Scientist: The target is a ParB/Sulfiredoxin domain-containing protein from Burkholderiales.

Target sequence: MREERLDPLLVQLVAQGATLEESHRDGRRYTLIAGHQRLPISAVLGVKLEREGHIRPLCRLSSKTLWVASN

Starting antibody Fv, with heavy (HC) and light (LC) chains each numbered sequentially: VH: EVQLLESGGGLVQPGGSLRLSCAASGFDSGFYLDSWVRQAPGKGLEWVSTIVSINGRTYDAESVKGRFTISRDNSKNTLYLQMNSLRAEDTAVYYCAKQRLFHDDDDSEHGLGPWGQGTLVTVSS VL: QSALTQPRSVSGSPGQSVTISCTGTRSDIEYRDSVSWYQQHPGKAPKVIIYDVSYRRSGVPDRFSGSKSGNTASLTISGLQAEDEADYYCSARVNVHYLFGGGTKVTVL

Modelled complex:
């Protein structure tokens, strides 16, 4: 499995208002949300966005966490 | 099997307009960059324009900015390039191509591709 | 003018190895992993053969390999065969746009 580097495009999308939904049900799954579209993304990228400080939790529920851009 | 098919090329006078189409089939609902790339006769590849699938934002090469407009019709799974104010240096084969990014399955990034077969635009007086 | 610099041509005999260089800036090559190589036979569309510096696209023979050192990416074709005669382009994706090299014609002698 190769190491995934954060793509600047992904960071830019989040900074421009895309959000993430992290599902807790069957492991960590991340969904990128922008406008009316929802697209699954690599969990490695979702975790890296959090660890590098690009996203912060907006809302934590038992089954999921909603993430938004850090200010 | 994924497929891209360009159409709409032809012969046009300088200052004229054309609309290119690129019909896509077999693609999943992942994150894509949809791009036009052109190749003048006997020359190399030149990026023209990109539309980002998730938010619809568009980006154009400086050489075509203000003259070309990329767009997408999601219901027809079709990419367009509206070309206005055409010039002789726009003469090229125009390819559409897609790149999938940020996926969470076993598929990996595959560079820009697949590519269509291209459609020829000739701008000549 | 091409943003990435490639030699115009390279040649080799069947069974030999050839290497094509692709030189750009630090921001376009050294600090990015989105470097790809495309093969184009006459009259055909380009096809990606190497992506993310060193990964072969499915169906590409393992005699094609990619690497990067500093500002230079390299494509090596080992065990050169007649069908490898084509034009080869390197590319770097910078956010949403694509830089291309000027192309290298590979001739099999």
């Amino acid at each position: 499995m190769r190491e995934e580097r954060l793509d600047p495009l992904l960071v830019q999308l989040v900074a421009q208002g895309a959000t993430l939904e992290e599902s807790h049900r069957d492991g960590r799954r991340y969904t990128l949300i922008a406008g009316h579209q929802r697209l699954p993304i690599s969990a490695v990228l979702g975790v890296k966005l959090e660890r590098e400080g690009h996203i912060r939790p907006l809302c934590r529920l038992s089954s999921k966490t909603l993430w938004v851009a850090s200010n | 099997e994924v497929q891209l098919l360009e159409s709409g090329g032809g012969l046009v006078q300088p200052g004229g307009s054309l609309r290119l189409s690129c019909a896509a089939s077999g693609f999943d609902s992942g994150f894509y960059l949809d791009s036009w790339v052109r190749q003048a006769p006997g020359k190399g590849l030149e990026w023209v324009s990109t539309i980002v699938s998730i938010n619809g934002r568009t980006y154009d090469a400086e050489s075509v900015k203000g003259r070309f407009t990329i767009s997408r019709d999601n219901s027809k799974n079709t990419l367009y390039l509206q070309m206005n104010s055409l010039r002789a240096e726009d003469t090229a084969v125009y390819y559409c191509a897609k790149q999938r990014l940020f996926h969470d399955d076993d598929d990996s990034e595959h560079g820009l591709g697949p590519w269509g077969q291209g459609t020829l635009v000739t701008v000549s007086s | 003018q091409s943003a990435l610099t490639q030699p115009r041509s390279v040649s080799g005999s069947p069974g030999q190895s050839v290497t094509i260089s692709c030189t750009g800036t630090r921001s376009d090559i050294e600090y990015r992993d989105s470097v790809s190589w495309y093969q184009q036979h006459p009259g055909k569309a380009p096809k990606v053969i190497i992506y993310d510096v060193s990964y072969r696209r499915s169906g590409v023979p393992d005699r094609f390999s990619g690497s990067k050192s500093g500002n230079t990416a390299s494509l090596t074709i080992s065990g050169l065969q007649a069908e490898d005669e084509a034009d080869y382009y390197c590319s770097a994706r910078v956010n949403v746009h694509y830089l291309f090299g000027g192309g290298t014609k590979v001739t099999v002698l």

Colleague: All structures and changes in binding here are predictions, not measurements.

Scientist: What does LC Asp52Glu do?

Colleague: Predicted binding stays about the same, so the starting design remains the running best. The longer side chain loses the salt bridge to target Arg2, which suggests that this pairing is dispensable here.

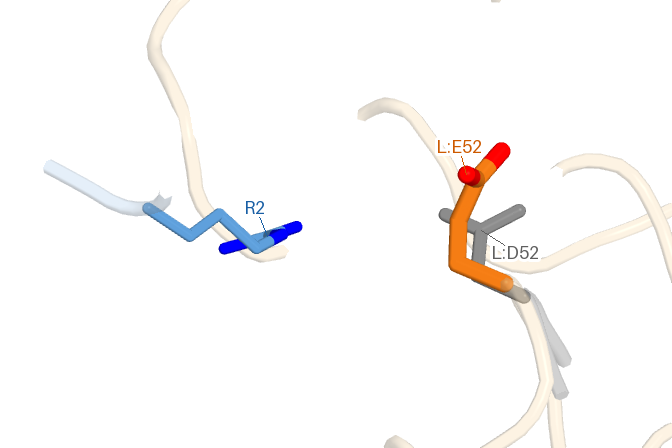
LC Asp52Glu beside target Arg2, with the old side chain gray, the new one orange and target residues blue. Dashes in these pictures mark polar contacts in a single prediction; some don't hold up in repeat predictions, and the text doesn't count them.

Scientist: And LC Arg32Tyr + Arg93Gly?

Colleague: The pair is predicted to weaken binding greatly, leaving no reliable pose. LC Arg32 only grazes the target, whereas LC Arg93 forms a salt bridge with target Asp7. Losing that charge is a plausible cause, though neither substitution is isolated.

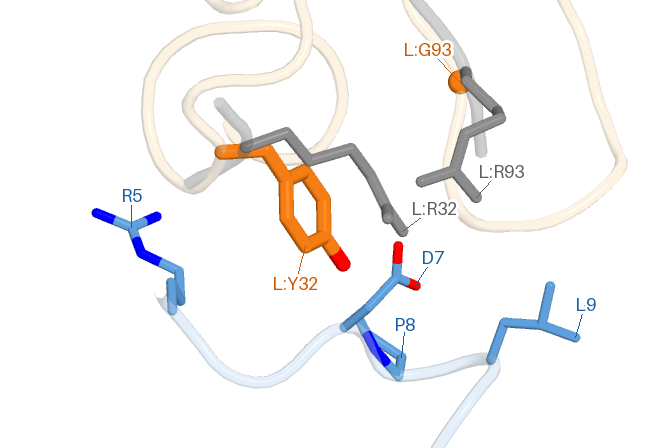
LC Arg32Tyr + Arg93Gly laid onto the earlier pose, near target Arg5, Asp7, Pro8 and Leu9.

Scientist: What about HC His103Leu + Asp104Trp + LC Tyr55Glu?

Colleague: This variant is predicted to weaken binding. The original HC residues lie by target Ser42, and LC Tyr55 rests against target Arg2. The new pose is too uncertain to show which substitution matters.

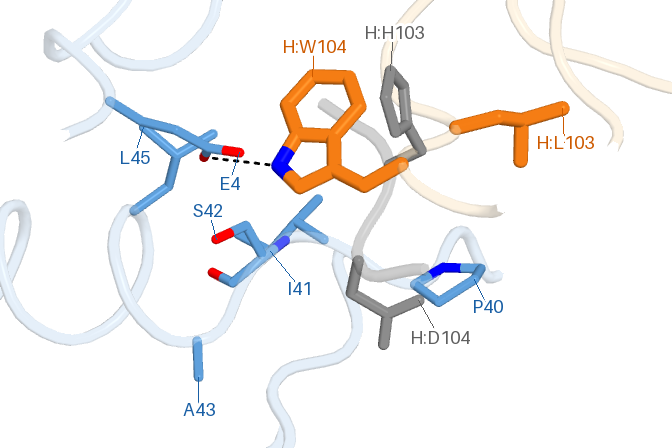
HC His103Leu + Asp104Trp near target Glu4, Pro40, Ile41, Ser42, Ala43 and Leu45.

Scientist: How does HC Arg57Tyr + LC Asp33Ser fare?

Colleague: Binding is predicted to hold level, and neither is kept. The tyrosine lies against target Gln16, as the arginine does. The serine gives up a salt bridge to target Arg5, perhaps offset by a new hydrogen bond from HC Tyr59 to target Gln12.

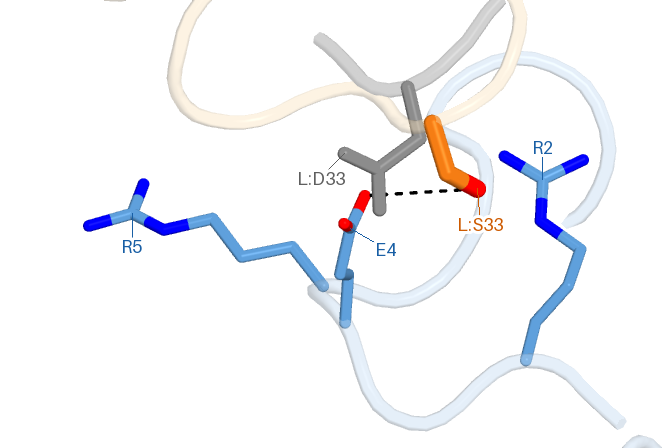
LC Asp33Ser near target Arg2, Glu4 and Arg5.

Scientist: And LC Asn95Leu + His97Lys?

Colleague: They are predicted to strengthen binding, giving a new running best. In CDR-L3, an asparagine that scarcely reaches the target becomes a leucine nestled against Pro8 and Leu9 of a target helix. That nonpolar match is the likelier reason, since neither residue at LC 97 makes a lasting contact.

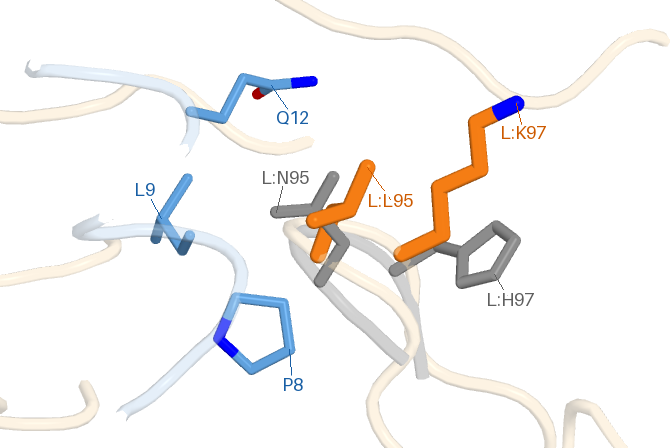
LC Asn95Leu + His97Lys near target Pro8, Leu9 and Gln12.

Scientist: What comes of HC Phe102Ile + LC Tyr31His + Arg93Tyr?

Colleague: They are predicted to weaken binding sharply, with no dependable pose. LC Tyr31 is peripheral, but HC Phe102 covers a hydrophobic patch including target Leu9, Leu10, Ile41 and Leu45. The salt bridge from LC Arg93 to target Asp7 is also removed again, so there are competing explanations.

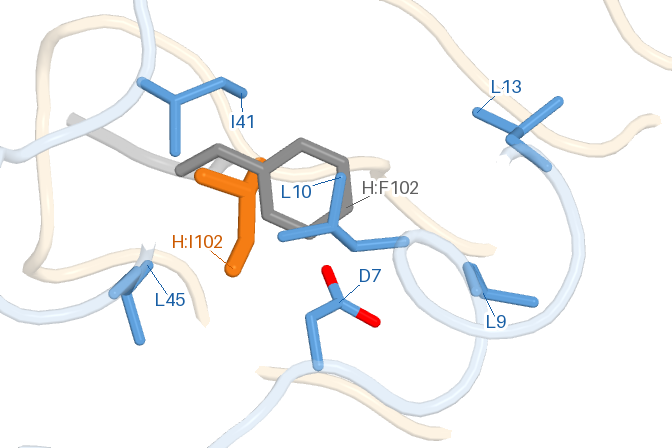
HC Phe102Ile among target Asp7, Leu9, Leu10, Leu13, Ile41 and Leu45.

Scientist: And HC Ile54Phe + His103Phe + Asp104Tyr?

Colleague: This set is predicted to strengthen binding and becomes the running best. HC Phe54, in CDR-H2, keeps the isoleucine's contacts with the target strands and adds target Ile33. In CDR-H3, Phe103 reaches target Pro40 and Ile41, while Tyr104 meets target Glu4 and Leu45 and makes a backbone hydrogen bond with target Ser42. The rings probably bury more nonpolar surface, but they share the credit.

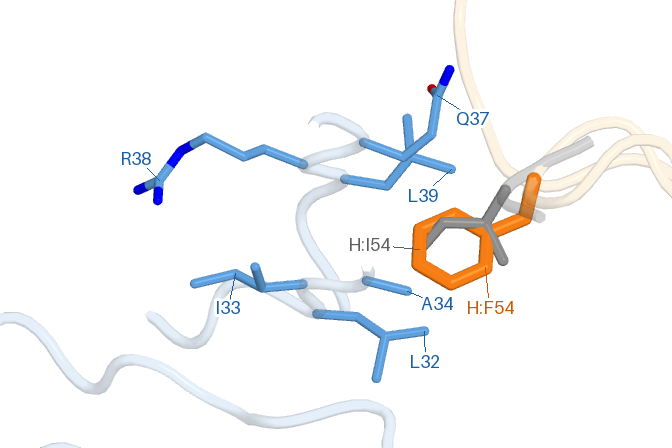
HC Ile54Phe beside target Leu32, Ile33, Ala34, Gln37, Arg38 and Leu39.

Scientist: What of HC Leu33Tyr + LC Ser34Tyr?

Colleague: The pair is predicted to weaken binding severely, and no convincing pose emerges. HC Leu33 only brushes target Leu9, and LC Ser34 has no regular partner. There may be no room for rings here.

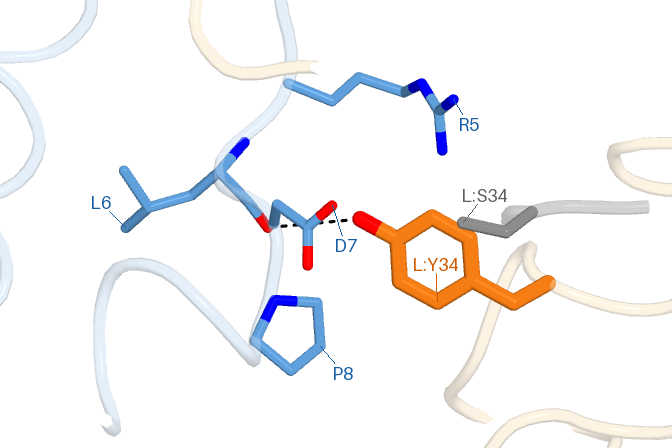
LC Ser34Tyr near target Arg5, Leu6, Asp7 and Pro8.

Scientist: And HC Leu33Tyr + Asp106Pro + LC Asp52Glu?

Colleague: Again the variant is predicted to weaken binding greatly, without a reliable pose. HC Asp106 has no stable contact to lose, and LC Asp52Glu alone is neutral in the starting design. Suspicion falls on the recurring tyrosine, though proline could also distort CDR-H3.

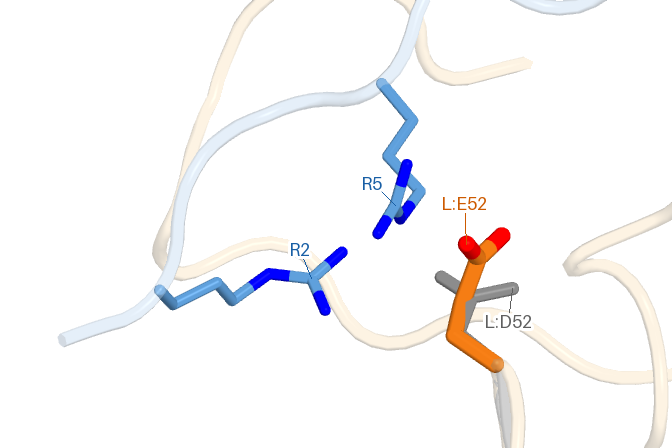
LC Asp52Glu laid onto the earlier pose, near target Arg2 and Arg5.

Scientist: What does HC Phe102Asp do alone?

Colleague: It is predicted to strengthen binding, and the running best takes it on. The ring's hydrophobic contacts vanish, the aspartate finds no steady partner, and the pose shifts. HC Leu33 regains target Leu9, HC Phe54 reaches target Leu13, and HC Asn55 hydrogen-bonds to target Gln16, while HC Phe103 and Tyr104 lose some contacts. The benefit seems to come from this rearrangement.

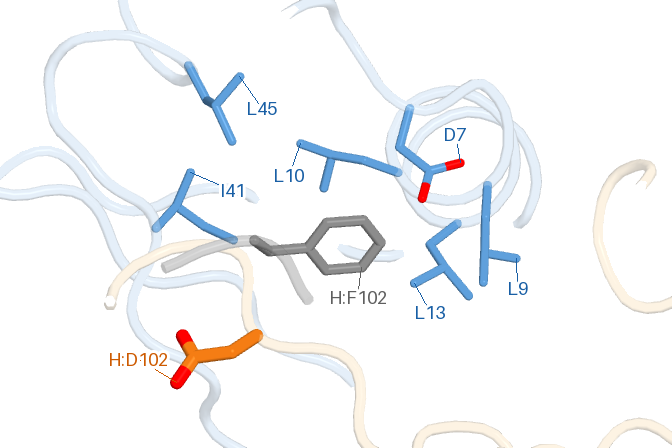
HC Phe102Asp with target Asp7, Leu9, Leu10, Leu13, Ile41 and Leu45.

Scientist: How about HC Ser53Leu + Asp106Pro + LC Asp52Glu?

Colleague: Predicted binding is essentially unchanged, so none is kept. The leucine just skims target Gln37. Proline removes a negative charge near target Glu4 and gains a backbone hydrogen bond with target Arg2, while the glutamate loses the Arg2 salt bridge. These effects may cancel.

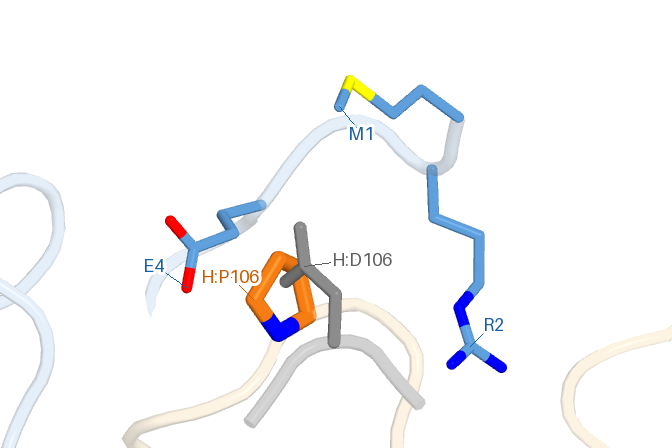
HC Asp106Pro near target Met1, Arg2 and Glu4.

Scientist: And HC Leu33Tyr + Ser53Leu + LC Ser34Tyr?

Colleague: They are predicted to weaken binding markedly, and the pose is unresolved. Of the original residues, only HC Leu33 holds a steady contact, with target Leu9. Every variant carrying HC Tyr33 fares this way, which suggests crowding, although it never appears alone.

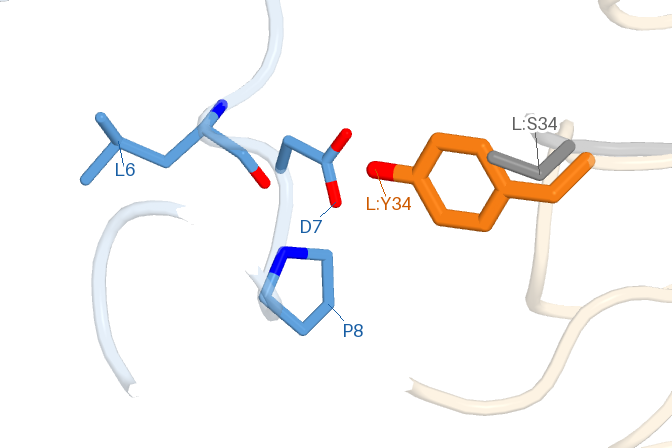
LC Ser34Tyr near target Leu6, Asp7 and Pro8.

Scientist: What about HC Arg57Lys + Asp106Pro + LC Arg32Lys?

Colleague: Together they are predicted to strengthen binding, and all enter the running best. HC Lys57 stays against target Gln16, LC Lys32 settles more closely onto target Pro8, and proline removes the like charge beside target Glu4. Less repulsion may help, but proline's earlier variants show no gain, so it cannot take sole credit.

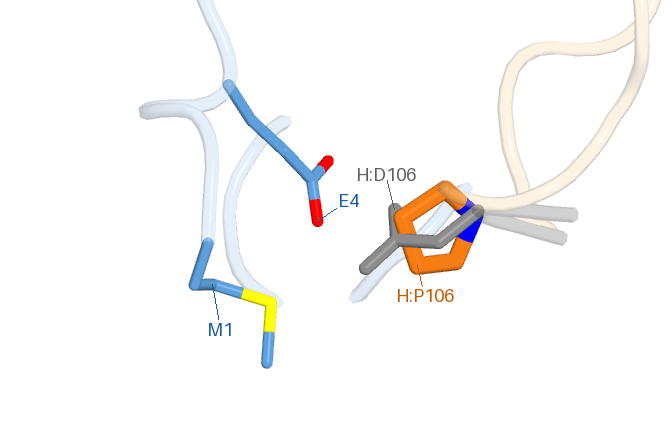
HC Asp106Pro near target Met1 and Glu4.

Scientist: And HC Val52Glu + Ser53Leu + LC Asp52Glu?

Colleague: This combination is predicted to weaken binding greatly. The LC salt bridge to target Arg2 survives, and the leucine again skims target Gln37. HC Glu52, however, brings charge near target Leu13, while HC Phe54 loses target Arg38 and Leu39 and HC Tyr59 loses its hydrogen bond to target Gln16. With the other two tolerated earlier, HC Val52Glu is the likeliest cause.

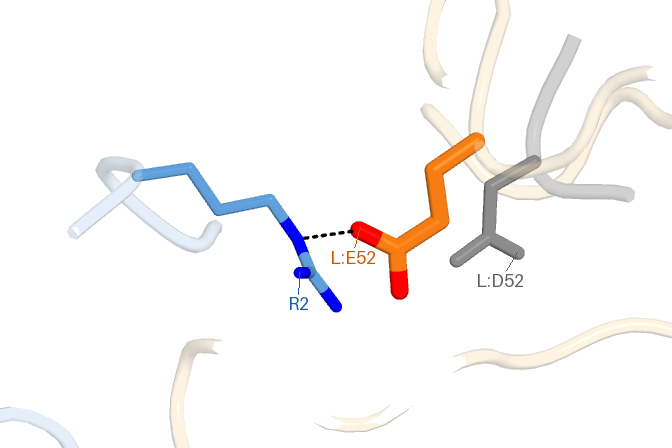
LC Asp52Glu beside target Arg2.

Scientist: What happens with HC Phe31Leu + Tyr104Ala + LC Tyr31Asp?

Colleague: Binding is predicted to change little, and the running best stands. The leucine retains target Leu39 but not Gln37, the alanine retains target Pro40 and Ile41 but not Ser42, and LC 31 stays out of contact. Smaller nonpolar side chains apparently suffice at these HC positions.

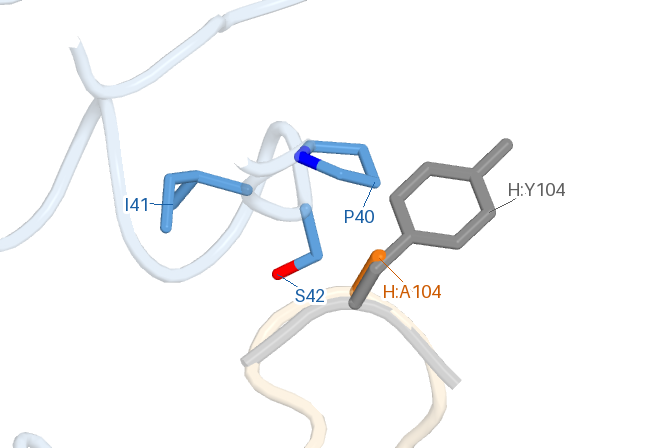
HC Tyr104Ala beside target Pro40, Ile41 and Ser42.

Scientist: And LC Lys32Asn + Asp52Tyr?

Colleague: The pair is predicted to weaken binding. Asparagine lets go of target Pro8, and tyrosine lies against target Arg2 without a salt bridge. HC Leu101 also loses target Leu9 and Leu39. Since that bridge seems dispensable earlier, the lost packing may matter more.

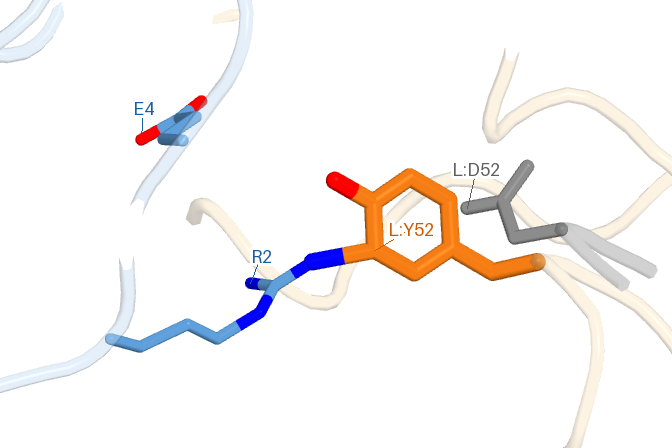
LC Asp52Tyr near target Arg2 and Glu4.

Scientist: How does HC Phe31Gln + Lys57Asn + Tyr104Asn do?

Colleague: It is predicted to weaken binding. HC Gln31 and Asn57 gain hydrogen bonds to target Gln37 and Gln16 respectively, but HC Asn104 leaves target Pro40 and Ile41, which even alanine holds. The polar contacts apparently do not repay the lost nonpolar ones.

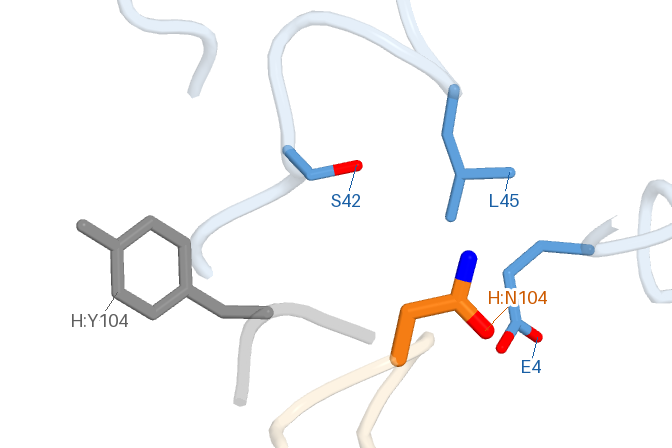
HC Tyr104Asn near target Glu4, Ser42 and Leu45, with the old binder laid onto the new pose.

Scientist: Which design is best overall?

Colleague: The one carrying HC Ile54Phe + Arg57Lys + Phe102Asp + His103Phe + Asp104Tyr + Asp106Pro and LC Arg32Lys + Asn95Leu + His97Lys. It is predicted to bind far more strongly than the start, with moderate confidence in its interface.

Its sequence: VH: EVQLLESGGGLVQPGGSLRLSCAASGFDSGFYLDSWVRQAPGKGLEWVSTIVSFNGKTYDAESVKGRFTISRDNSKNTLYLQMNSLRAEDTAVYYCAKQRLDFYDPDSEHGLGPWGQGTLVTVSS VL: QSALTQPRSVSGSPGQSVTISCTGTRSDIEYKDSVSWYQQHPGKAPKVIIYDVSYRRSGVPDRFSGSKSGNTASLTISGLQAEDEADYYCSARVLVKYLFGGGTKVTVL

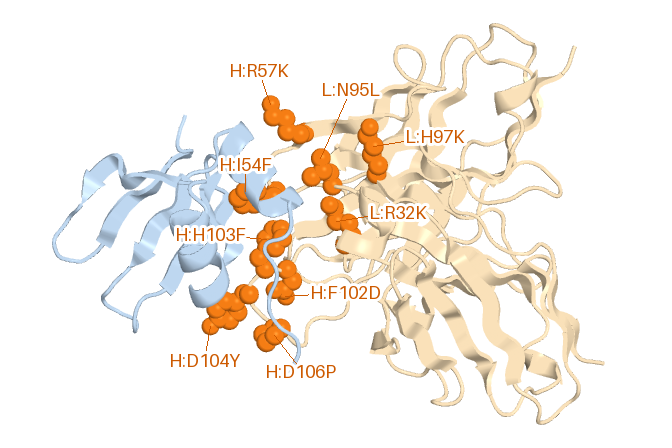
The final complex, with the target pale blue, the binder pale orange and side chains that differ from the start as orange spheres.

Scientist: So what does this target want from a binder?

Colleague: The predictions favor nonpolar cover of its helix and neighboring strands. HC Phe54 spans target Leu13 and the strands from Leu32 to Leu39. HC Phe103 fills much of the patch around target Leu9, Leu10 and Ile41 that HC Phe102 originally occupies, so an aspartate suits HC 102 in this pose. LC Leu95 and Lys32 cover target Pro8, HC Leu33, HC Leu101 and LC Val96 meet target Leu9, and HC 31 and 104 accept large or smaller nonpolar groups.

Among polar contacts, they favor keeping LC Arg93 opposite target Asp7, with HC Asn55 and Tyr59 hydrogen-bonded to target Gln16. The salt bridges to target Arg2 and Arg5 look more negotiable. On evidence from combined substitutions, they argue against tyrosine at HC 33 or LC 34, glutamate at HC 52, a negative charge beside target Glu4, and trading nonpolar packing for hydrogen bonds.